Student: The target is a bacterial lipocalin-like domain-containing protein.

Target sequence: MTLAEDLIGTWRLRSRVDHLPDGSVNPEPSLGPDPLGLLIYDRAGNFAAQFMRRDRSSIEPADAASATERQRGRISSNNSTAVGGYDAYFGTYAVDESTSEVTQTLDAALTPSDVGGVVTREMHIVDQELVIRIALTTGEGVAVVRTLRWSREA

Starting binder: GLIEEMYKVLQEARKTGDFEEGADKFIDKFFPDITDPDLYKKFRKLIVQFLEKNKKKLTKKQVAILYEFLRIKNRDHKNGKNTIKN

Structure prediction before any mutation:
């Protein structure tokens, strides 16, 4: 079965963890330590993704209303991707079988700056688990590897 | 395997304290395809920082995570920019 064929379906997020190269876990506050997630790839070449922090009530309503106060001590530098602990986007995808890379074009996104974005990610499916690893460098130069593990719902 | 070979190179550098030389040996051996000097400098800096943080103890699991970061970053560099938001 090709990666393209195997990818089609509905995937439930089981973990999303950032590690520093020294092996320690680097907390990601925008979605928290154990977010909910749903990822769908269909036969027509569409994909859709949604992510939600489990505890959205810990994000105080006043935090979003006071940008100056939030800039001084909140998760603002890395939180632009999540709006109140939520992120969502959809678009089209293409699979390169020779590299196991999936290229996704974000036709629509909750975060306006993500609209029109193109991402390429190596994806691997073993025993109904989809694994995606991303290398990130934060604005302060902190390098992390983000690992997302998804299980097939359908 | 590959992680074992990488571990041996980095462990030698950790024990001798020659972090800059160790980083160069590591990149030259395991990432010979890097031709962009800016990417080389970034890798060199990251490996030196990794050795400094682990100068008392280094494990194969730590080397595997470092390798995954470097491998993905090298591939992303060849493919151009990606949006990193999930």
């Amino acid at each position: 079965m090709t990666l393209a064929e195997d990818l089609i379906g509905t995937w439930r997020l089981r973990s999303r963890v950032d590690h520093l190269p020294d092996g320690s876990v680097n907390p990601e506050p925008s979605l928290g330590p154990d977010p909910l997630g749903l990822l769908i790839y269909d036969r027509a070449g569409n994909f859709a993704a949604q992510f939600m922090r489990r505890d959205r009530s810990s994000i105080e309503p006043a935090d979003a209303a006071s940008a100056t106060e939030r800039q001084r001590g909140r998760i603002s530098s890395n939180n632009s991707t999540a709006v109140g602990g939520y992120d969502a986007y959809f678009g089209t995808y293409a699979v390169d079988e020779s590299t196991s890379e999936v290229t996704q074009t974000l036709d629509a996104a909750l975060t306006p700056s993500d609209v029109g974005g193109v991402v390429t990610r190596e994806m691997h499916i073993v025993d109904q688990e989809l694994v995606i690893r991303i290398a990130l460098t934060t604005g302060e130069g902190v390098a992390v590897v983000r690992t997302l593990r998804w299980s097939r719902e359908a | 395997g590959l992680i074992e070979e990488m571990y041996k190179v980095l462990q030698e550098a950790r024990k001798t304290g020659d972090f800059e030389e160790g980083a160069d040996k590591f990149i030259d051996k395991f990432f010979p395809d890097i031709t962009d000097p800016d990417l080389y400098k970034k890798f060199r800096k990251l490996i030196v920082q990794f050795l400094e943080k682990n100068k008392k103890k280094l494990t194969k699991k730590q080397v595997a995570i470092l390798y995954e970061f470097l491998r993905i970053k090298n591939r992303d560099h060849k493919n151009g920019k990606n949006t990193i938001k999930n």

Every structure and binding outcome here is predicted, not measured.

What does I84->M do? This binder loop residue only grazes the target's R121, I134 and A135.

Tutor: Predicted affinity is lower, so the starting binder remains the working design. M84 rests against the target's L136, and binder N86 gains contact with target D87. These gains don't explain the drop, though a flexible methionine may steady the loop less well than a branched isoleucine.

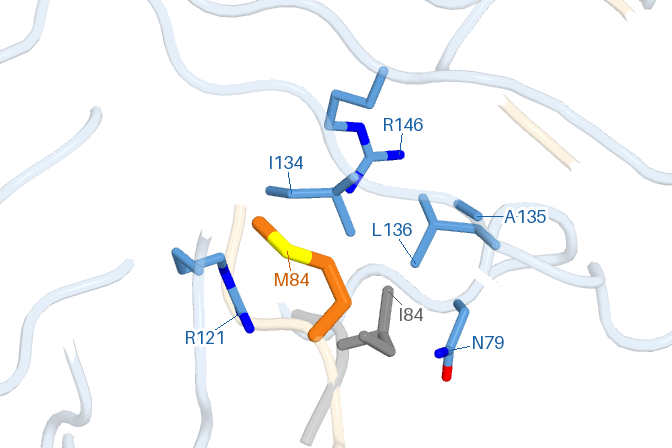
I84->M is shown with the old side chain gray, the new one orange, and target residues including R121 and L136 blue. Only one of the repeated predictions is pictured each time, with dashes for its possible hydrogen bonds; some don't hold up in repeat predictions, and the text doesn't count them.

Student: Next door, the binder's K85 lies against the target's T81 and D114. How does K85->N fare?

Tutor: Predicted affinity is about the same, and the replacement isn't kept. N85 meets the target's N78 and L136, and its backbone hydrogen-bonds to target R146. Binder I84 also gains contacts, but binder N79 loses its hydrogen bond to target E101, so the changes may cancel.

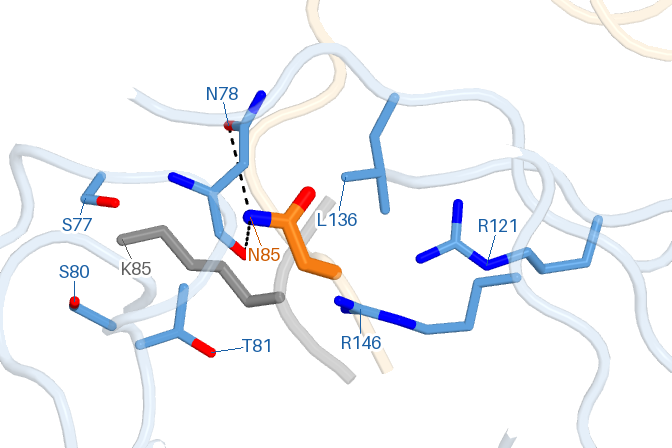
K85->N is shown near target N78, T81, L136 and R146.

Student: And N54->L, in the binder's helix 3? The asparagine just brushes the target's D22.

Tutor: This variant has higher predicted affinity and becomes the working design. L54 packs against D22, and a backbone hydrogen bond appears between binder T83 and target V118. Leucine may fit the carbon part of D22 more snugly, although the distant bond could also contribute.

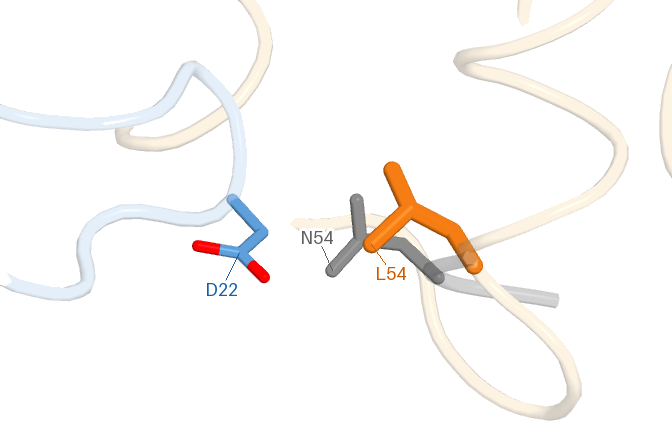
N54->L appears beside target D22.

Student: In helix 4, the binder's I72 sits on the target's R133, I134 and A135. What happens with I72->V?

Tutor: Predicted affinity is far lower, so I72 stays. No reliable bound arrangement emerges, leaving no new contacts to read. Valine is only one carbon smaller, which suggests that the fit against this strand needs isoleucine's full reach.

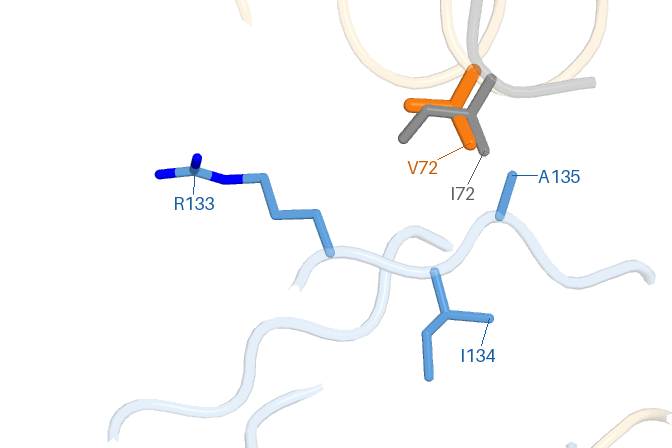
I72->V is drawn with target R133, I134 and A135.

Student: What about I84->E? In the working design, I84 only skims the target's R121.

Tutor: The variant is dropped, with much lower predicted affinity. E84 touches the target's L136, and the loop rearranges around target T120, losing the backbone bond between binder T83 and target V118. A charge beside a greasy leucine is probably costly. Methionine also moved toward L136, so that placement may suit the loop poorly.

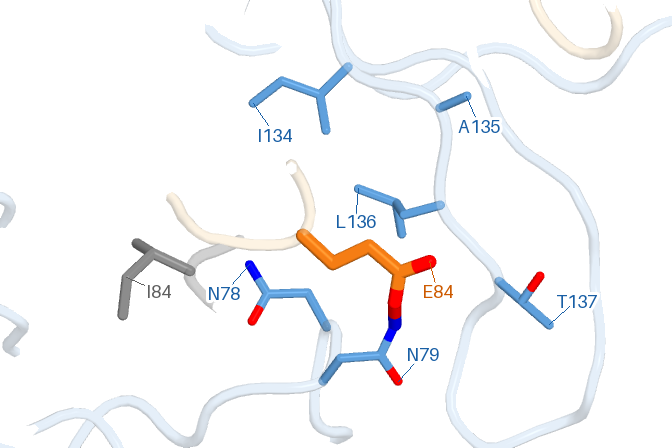
I84->E is shown near target I134, A135 and L136, with the old binder laid onto the new pose.

Student: Binder K85 now has only glancing contact with the target's T81, R121, I134 and R146. What does reversing its charge with K85->E do?

Tutor: It leaves predicted affinity essentially unchanged, and lysine stays. E85 lies against the target's N79 and L136 and hydrogen-bonds to the backbone of target S80, while its own backbone bonds to target R146. Binder T83 loses its bond to target V118. The loop seems able to trade contacts without needing a positive charge here.

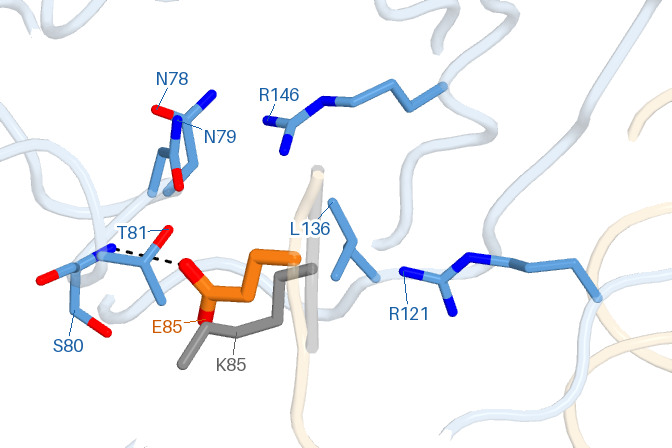
K85->E appears among target N79, S80, L136 and R146.

Student: D76, in the binder's helix 4, lightly touches the target's A135. How does D76->L turn out?

Tutor: Far lower predicted affinity rules it out. The binder has no dependable placement, so contacts can't supply a reason. This spot may need a small polar group beside the target's strand, where leucine's side chain offers no hydrogen bond.

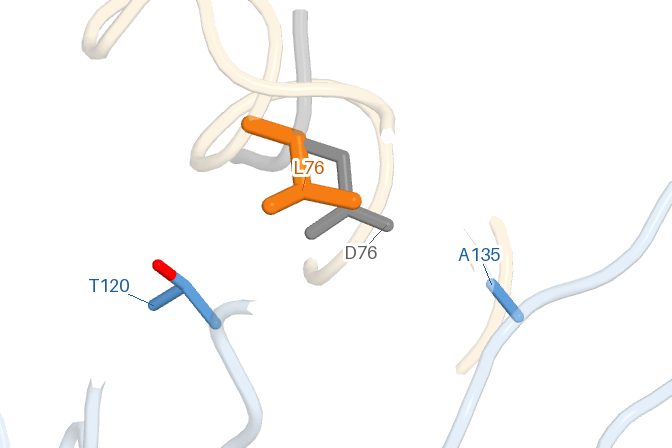
D76->L is drawn with target T120 and A135.

Student: Back to the binder's I72, resting on target R133 through A135. What about I72->F?

Tutor: Predicted affinity is much lower, and the working design stands. The complex is too uncertain to describe. With both valine and a larger ring disfavored, shape probably matters as well as hydrophobicity.

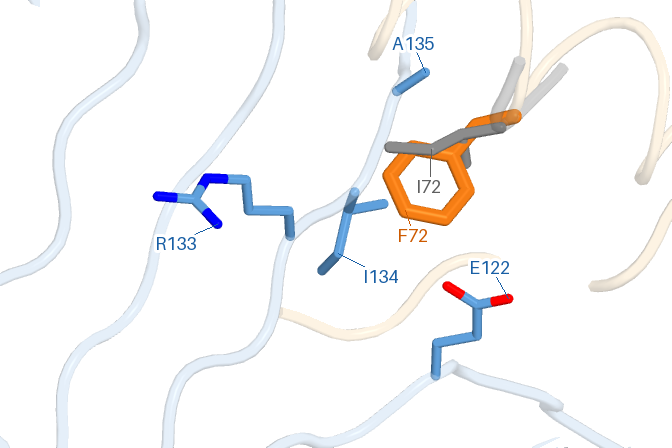
I72->F is shown with target E122, R133, I134 and A135.

Student: Its neighbor R71 forms a salt bridge with the target's E122. What follows from R71->N?

Tutor: The result is far lower predicted affinity, so arginine stays. N71 makes no lasting contact with the target. Binder E68 comes against target R133, but binder F69 loses target L136. Asparagine likely lacks both the length and the charge to pair with E122.

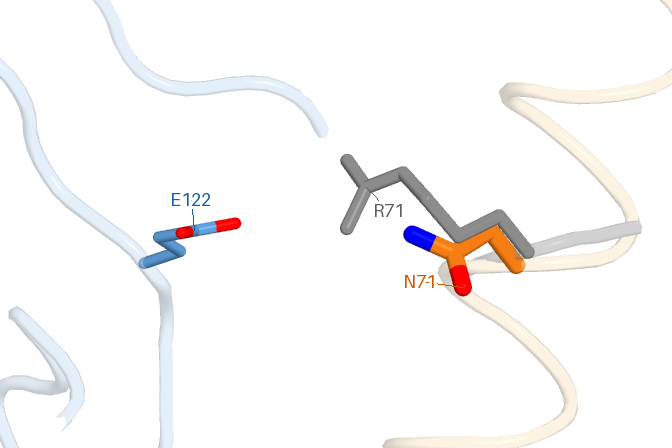
R71->N appears beside target E122.

Student: And I72->P, at the binder position that covers the target's R133, I134 and A135?

Tutor: Here too predicted affinity is far lower, and I72 is retained. No trustworthy pose is found. Proline lacks the backbone hydrogen a helix relies on, so it may distort helix 4 as well as remove isoleucine's packing.

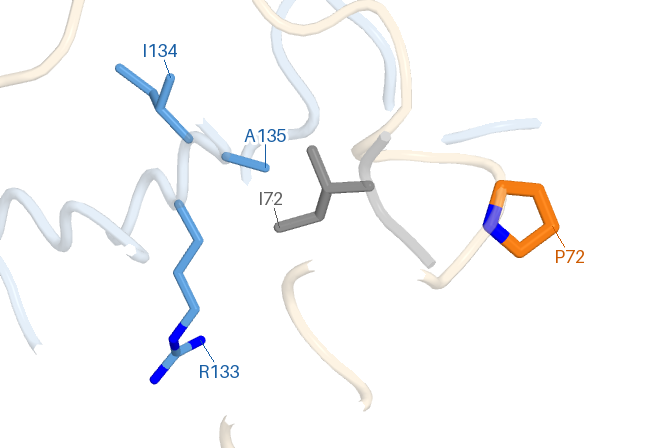
I72->P is shown by target R133, I134 and A135, with the variant laid onto the earlier design's pose.

Student: What does proline do in the binder's loop, with K85->P? The lysine is only loosely in touch with target T81, R121, I134 and R146.

Tutor: It gives lower predicted affinity and isn't carried forward. P85 meets the target's N78, N79 and L136, but binder R75 stops packing against target E101, and binder T83 loses its bond to target V118. Since asparagine and glutamate are tolerated, proline's constrained backbone is the likelier problem than the lost charge.

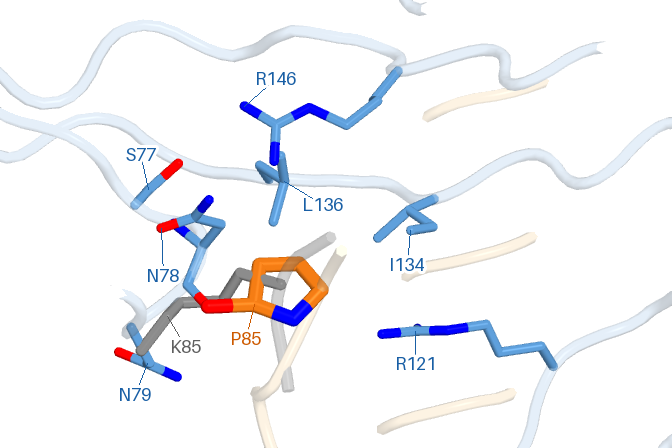
K85->P is drawn near target N78, N79 and L136.

Student: R75, in the binder's helix 4, packs and forms salt bridges with the target's E101 and E122, and hydrogen-bonds to the backbone of target T99. How about R75->Y?

Tutor: Predicted affinity ends up much lower, so R75 remains. The variant can't be placed on the target with confidence. A neutral ring presumably can't replace a positive group held between acidic side chains.

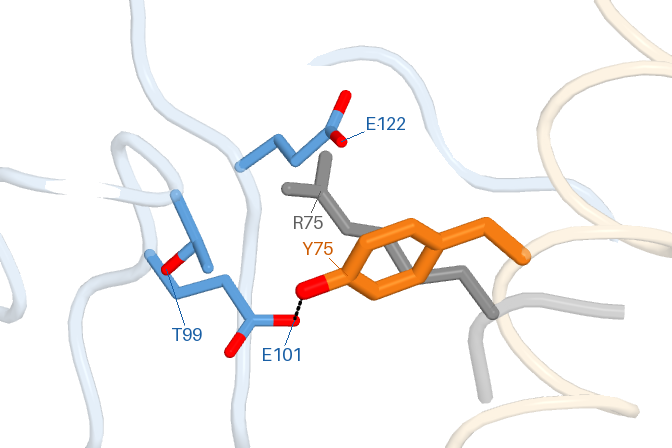
R75->Y appears with target T99, E101 and E122.

Student: What if tyrosine takes over the binder's contact with target R133 through A135, as I72->Y?

Tutor: That variant is set aside with far lower predicted affinity, and its binding geometry is unresolved. Adding a hydroxyl doesn't rescue the ring. Taken with valine, phenylalanine and proline, this points to a site closely matched to isoleucine.

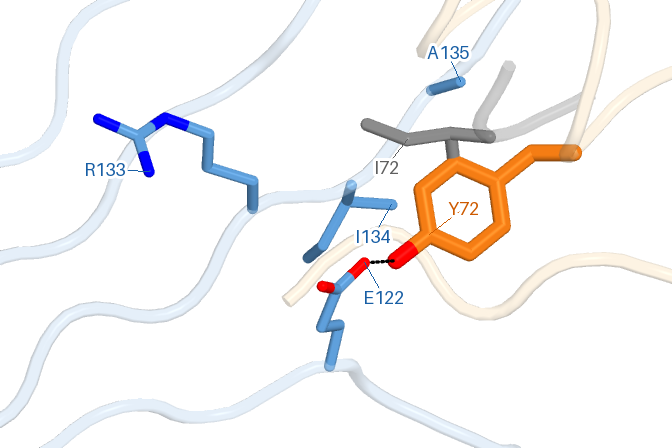
I72->Y is shown beside target E122, R133, I134 and A135.

Student: The binder's K73, also in helix 4, leans on the target's A135. What does K73->W do?

Tutor: Predicted affinity is higher, and W73 joins L54 in the working design. Tryptophan keeps the A135 contact, extends to target L136 and A143, and hydrogen-bonds to the backbone of target V144. Its broad ring with an NH donor seems well suited to a nonpolar patch with an accessible backbone. Elsewhere, binder F50 gains target D22 and binder F69 gains target L20 and P21, while binder Q62 and I65 let go of D22 and P21, respectively.

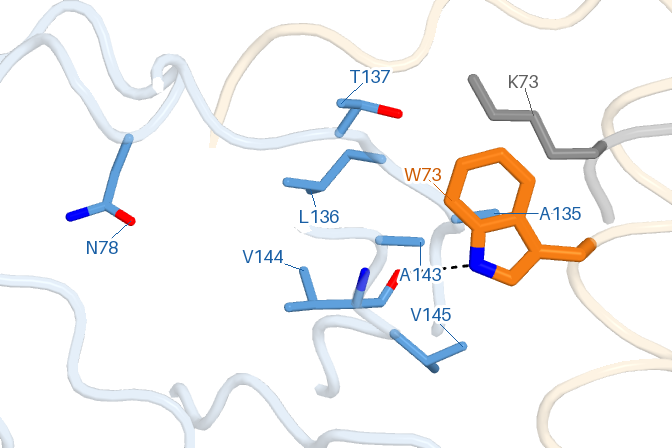
K73->W is drawn with target A135, L136, A143 and V144.

Student: Binder I84 now hydrogen-bonds through its backbone to the target's R121. What comes of I84->V?

Tutor: There is little change in predicted affinity, so isoleucine stays. V84 keeps that bond and nestles against the target's Y89, L106, D114 and V119, with no evident benefit from the added contacts. Unlike methionine and glutamate, valine shares isoleucine's branching near the backbone, which may be what this loop prefers.

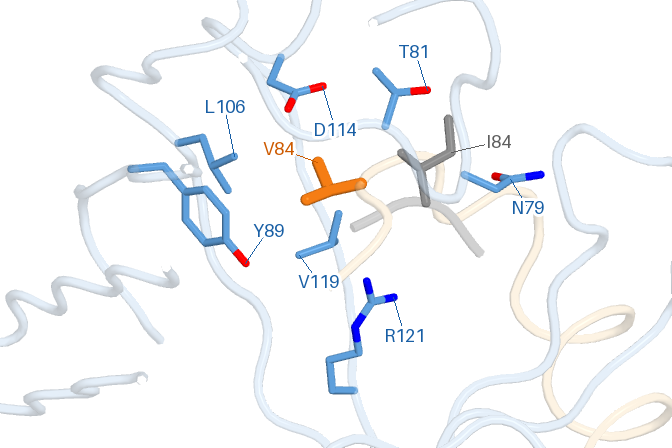
I84->V appears among target Y89, L106, D114, V119 and R121.

Student: F69, in the binder's helix 4, contacts the target's L20, P21, A143, V144 and V145. How does F69->Y compare?

Tutor: Its predicted affinity is lower, and phenylalanine is kept. Y69 retains most of those contacts but hydrogen-bonds to the backbone of A143 instead of packing there, and binder L46 also loses A143. The new bond may not repay the cost of burying a hydroxyl and disturbing the packing.

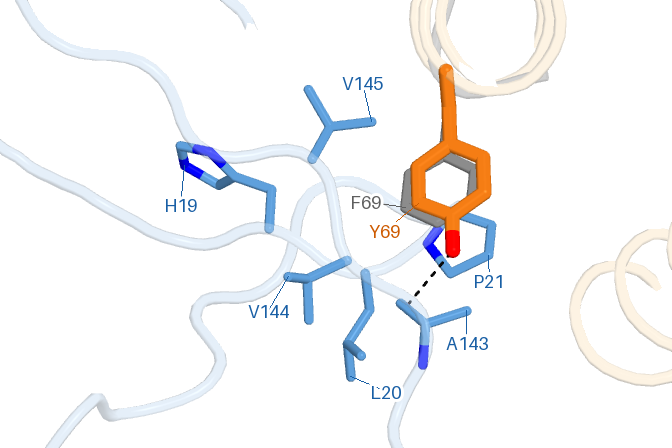
F69->Y is shown with target L20, P21, A143, V144 and V145.

Student: Beside it, the binder's E68 makes a salt bridge with the target's R133. What about E68->Q?

Tutor: Predicted affinity holds about level, and E68 stays. Q68 has no persistent target contact, and binder N82 loses target V119. The salt bridge apparently adds little, perhaps because water competes for both charges.

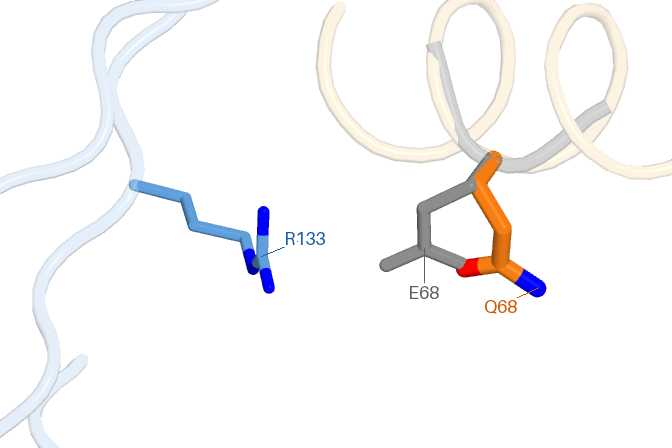
E68->Q appears beside target R133.

Student: Which design is best overall?

Tutor: The one carrying N54->L and K73->W. Its predicted affinity is far higher than the starting binder's, and its interface is modelled with confidence.

Final binder: GLIEEMYKVLQEARKTGDFEEGADKFIDKFFPDITDPDLYKKFRKLIVQFLEKLKKKLTKKQVAILYEFLRIWNRDHKNGKNTIKN

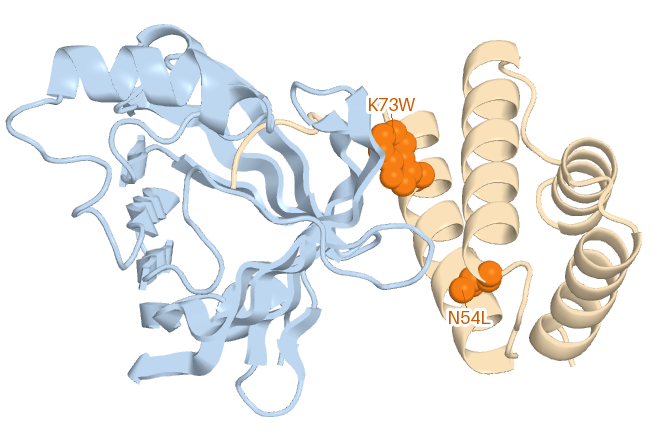
The whole final complex has the target in pale blue and the binder in pale orange, with the N54->L and K73->W side chains as orange spheres.

Student: So what does this target want from a binder?

Tutor: The predictions favor an interface carried by the binder's helix 4. Its nonpolar part needs particular shapes: phenylalanine at 69 against target L20, P21 and A143 through V145; isoleucine at 72 on the target strand around R133 and A135; and tryptophan at 73, covering target A135, L136 and A143 while bonding to the backbone of V144. In helix 3, leucine is favored over asparagine at 54, near target D22.

They also favor keeping the binder's arginines at 71 and 75, near the target's acidic E101 and E122, although only R75 retains a salt bridge in the final model. Binder position 76 suits aspartate, which in that model hydrogen-bonds to the backbone of target A135.

The binder's charges at 68 and 85 look dispensable, and its position 84 accepts isoleucine or valine. The predictions argue against resizing 72, putting proline at 72 or 85, adding a hydroxyl at 69, neutralizing either arginine, placing leucine at 76, or using methionine or glutamate at 84.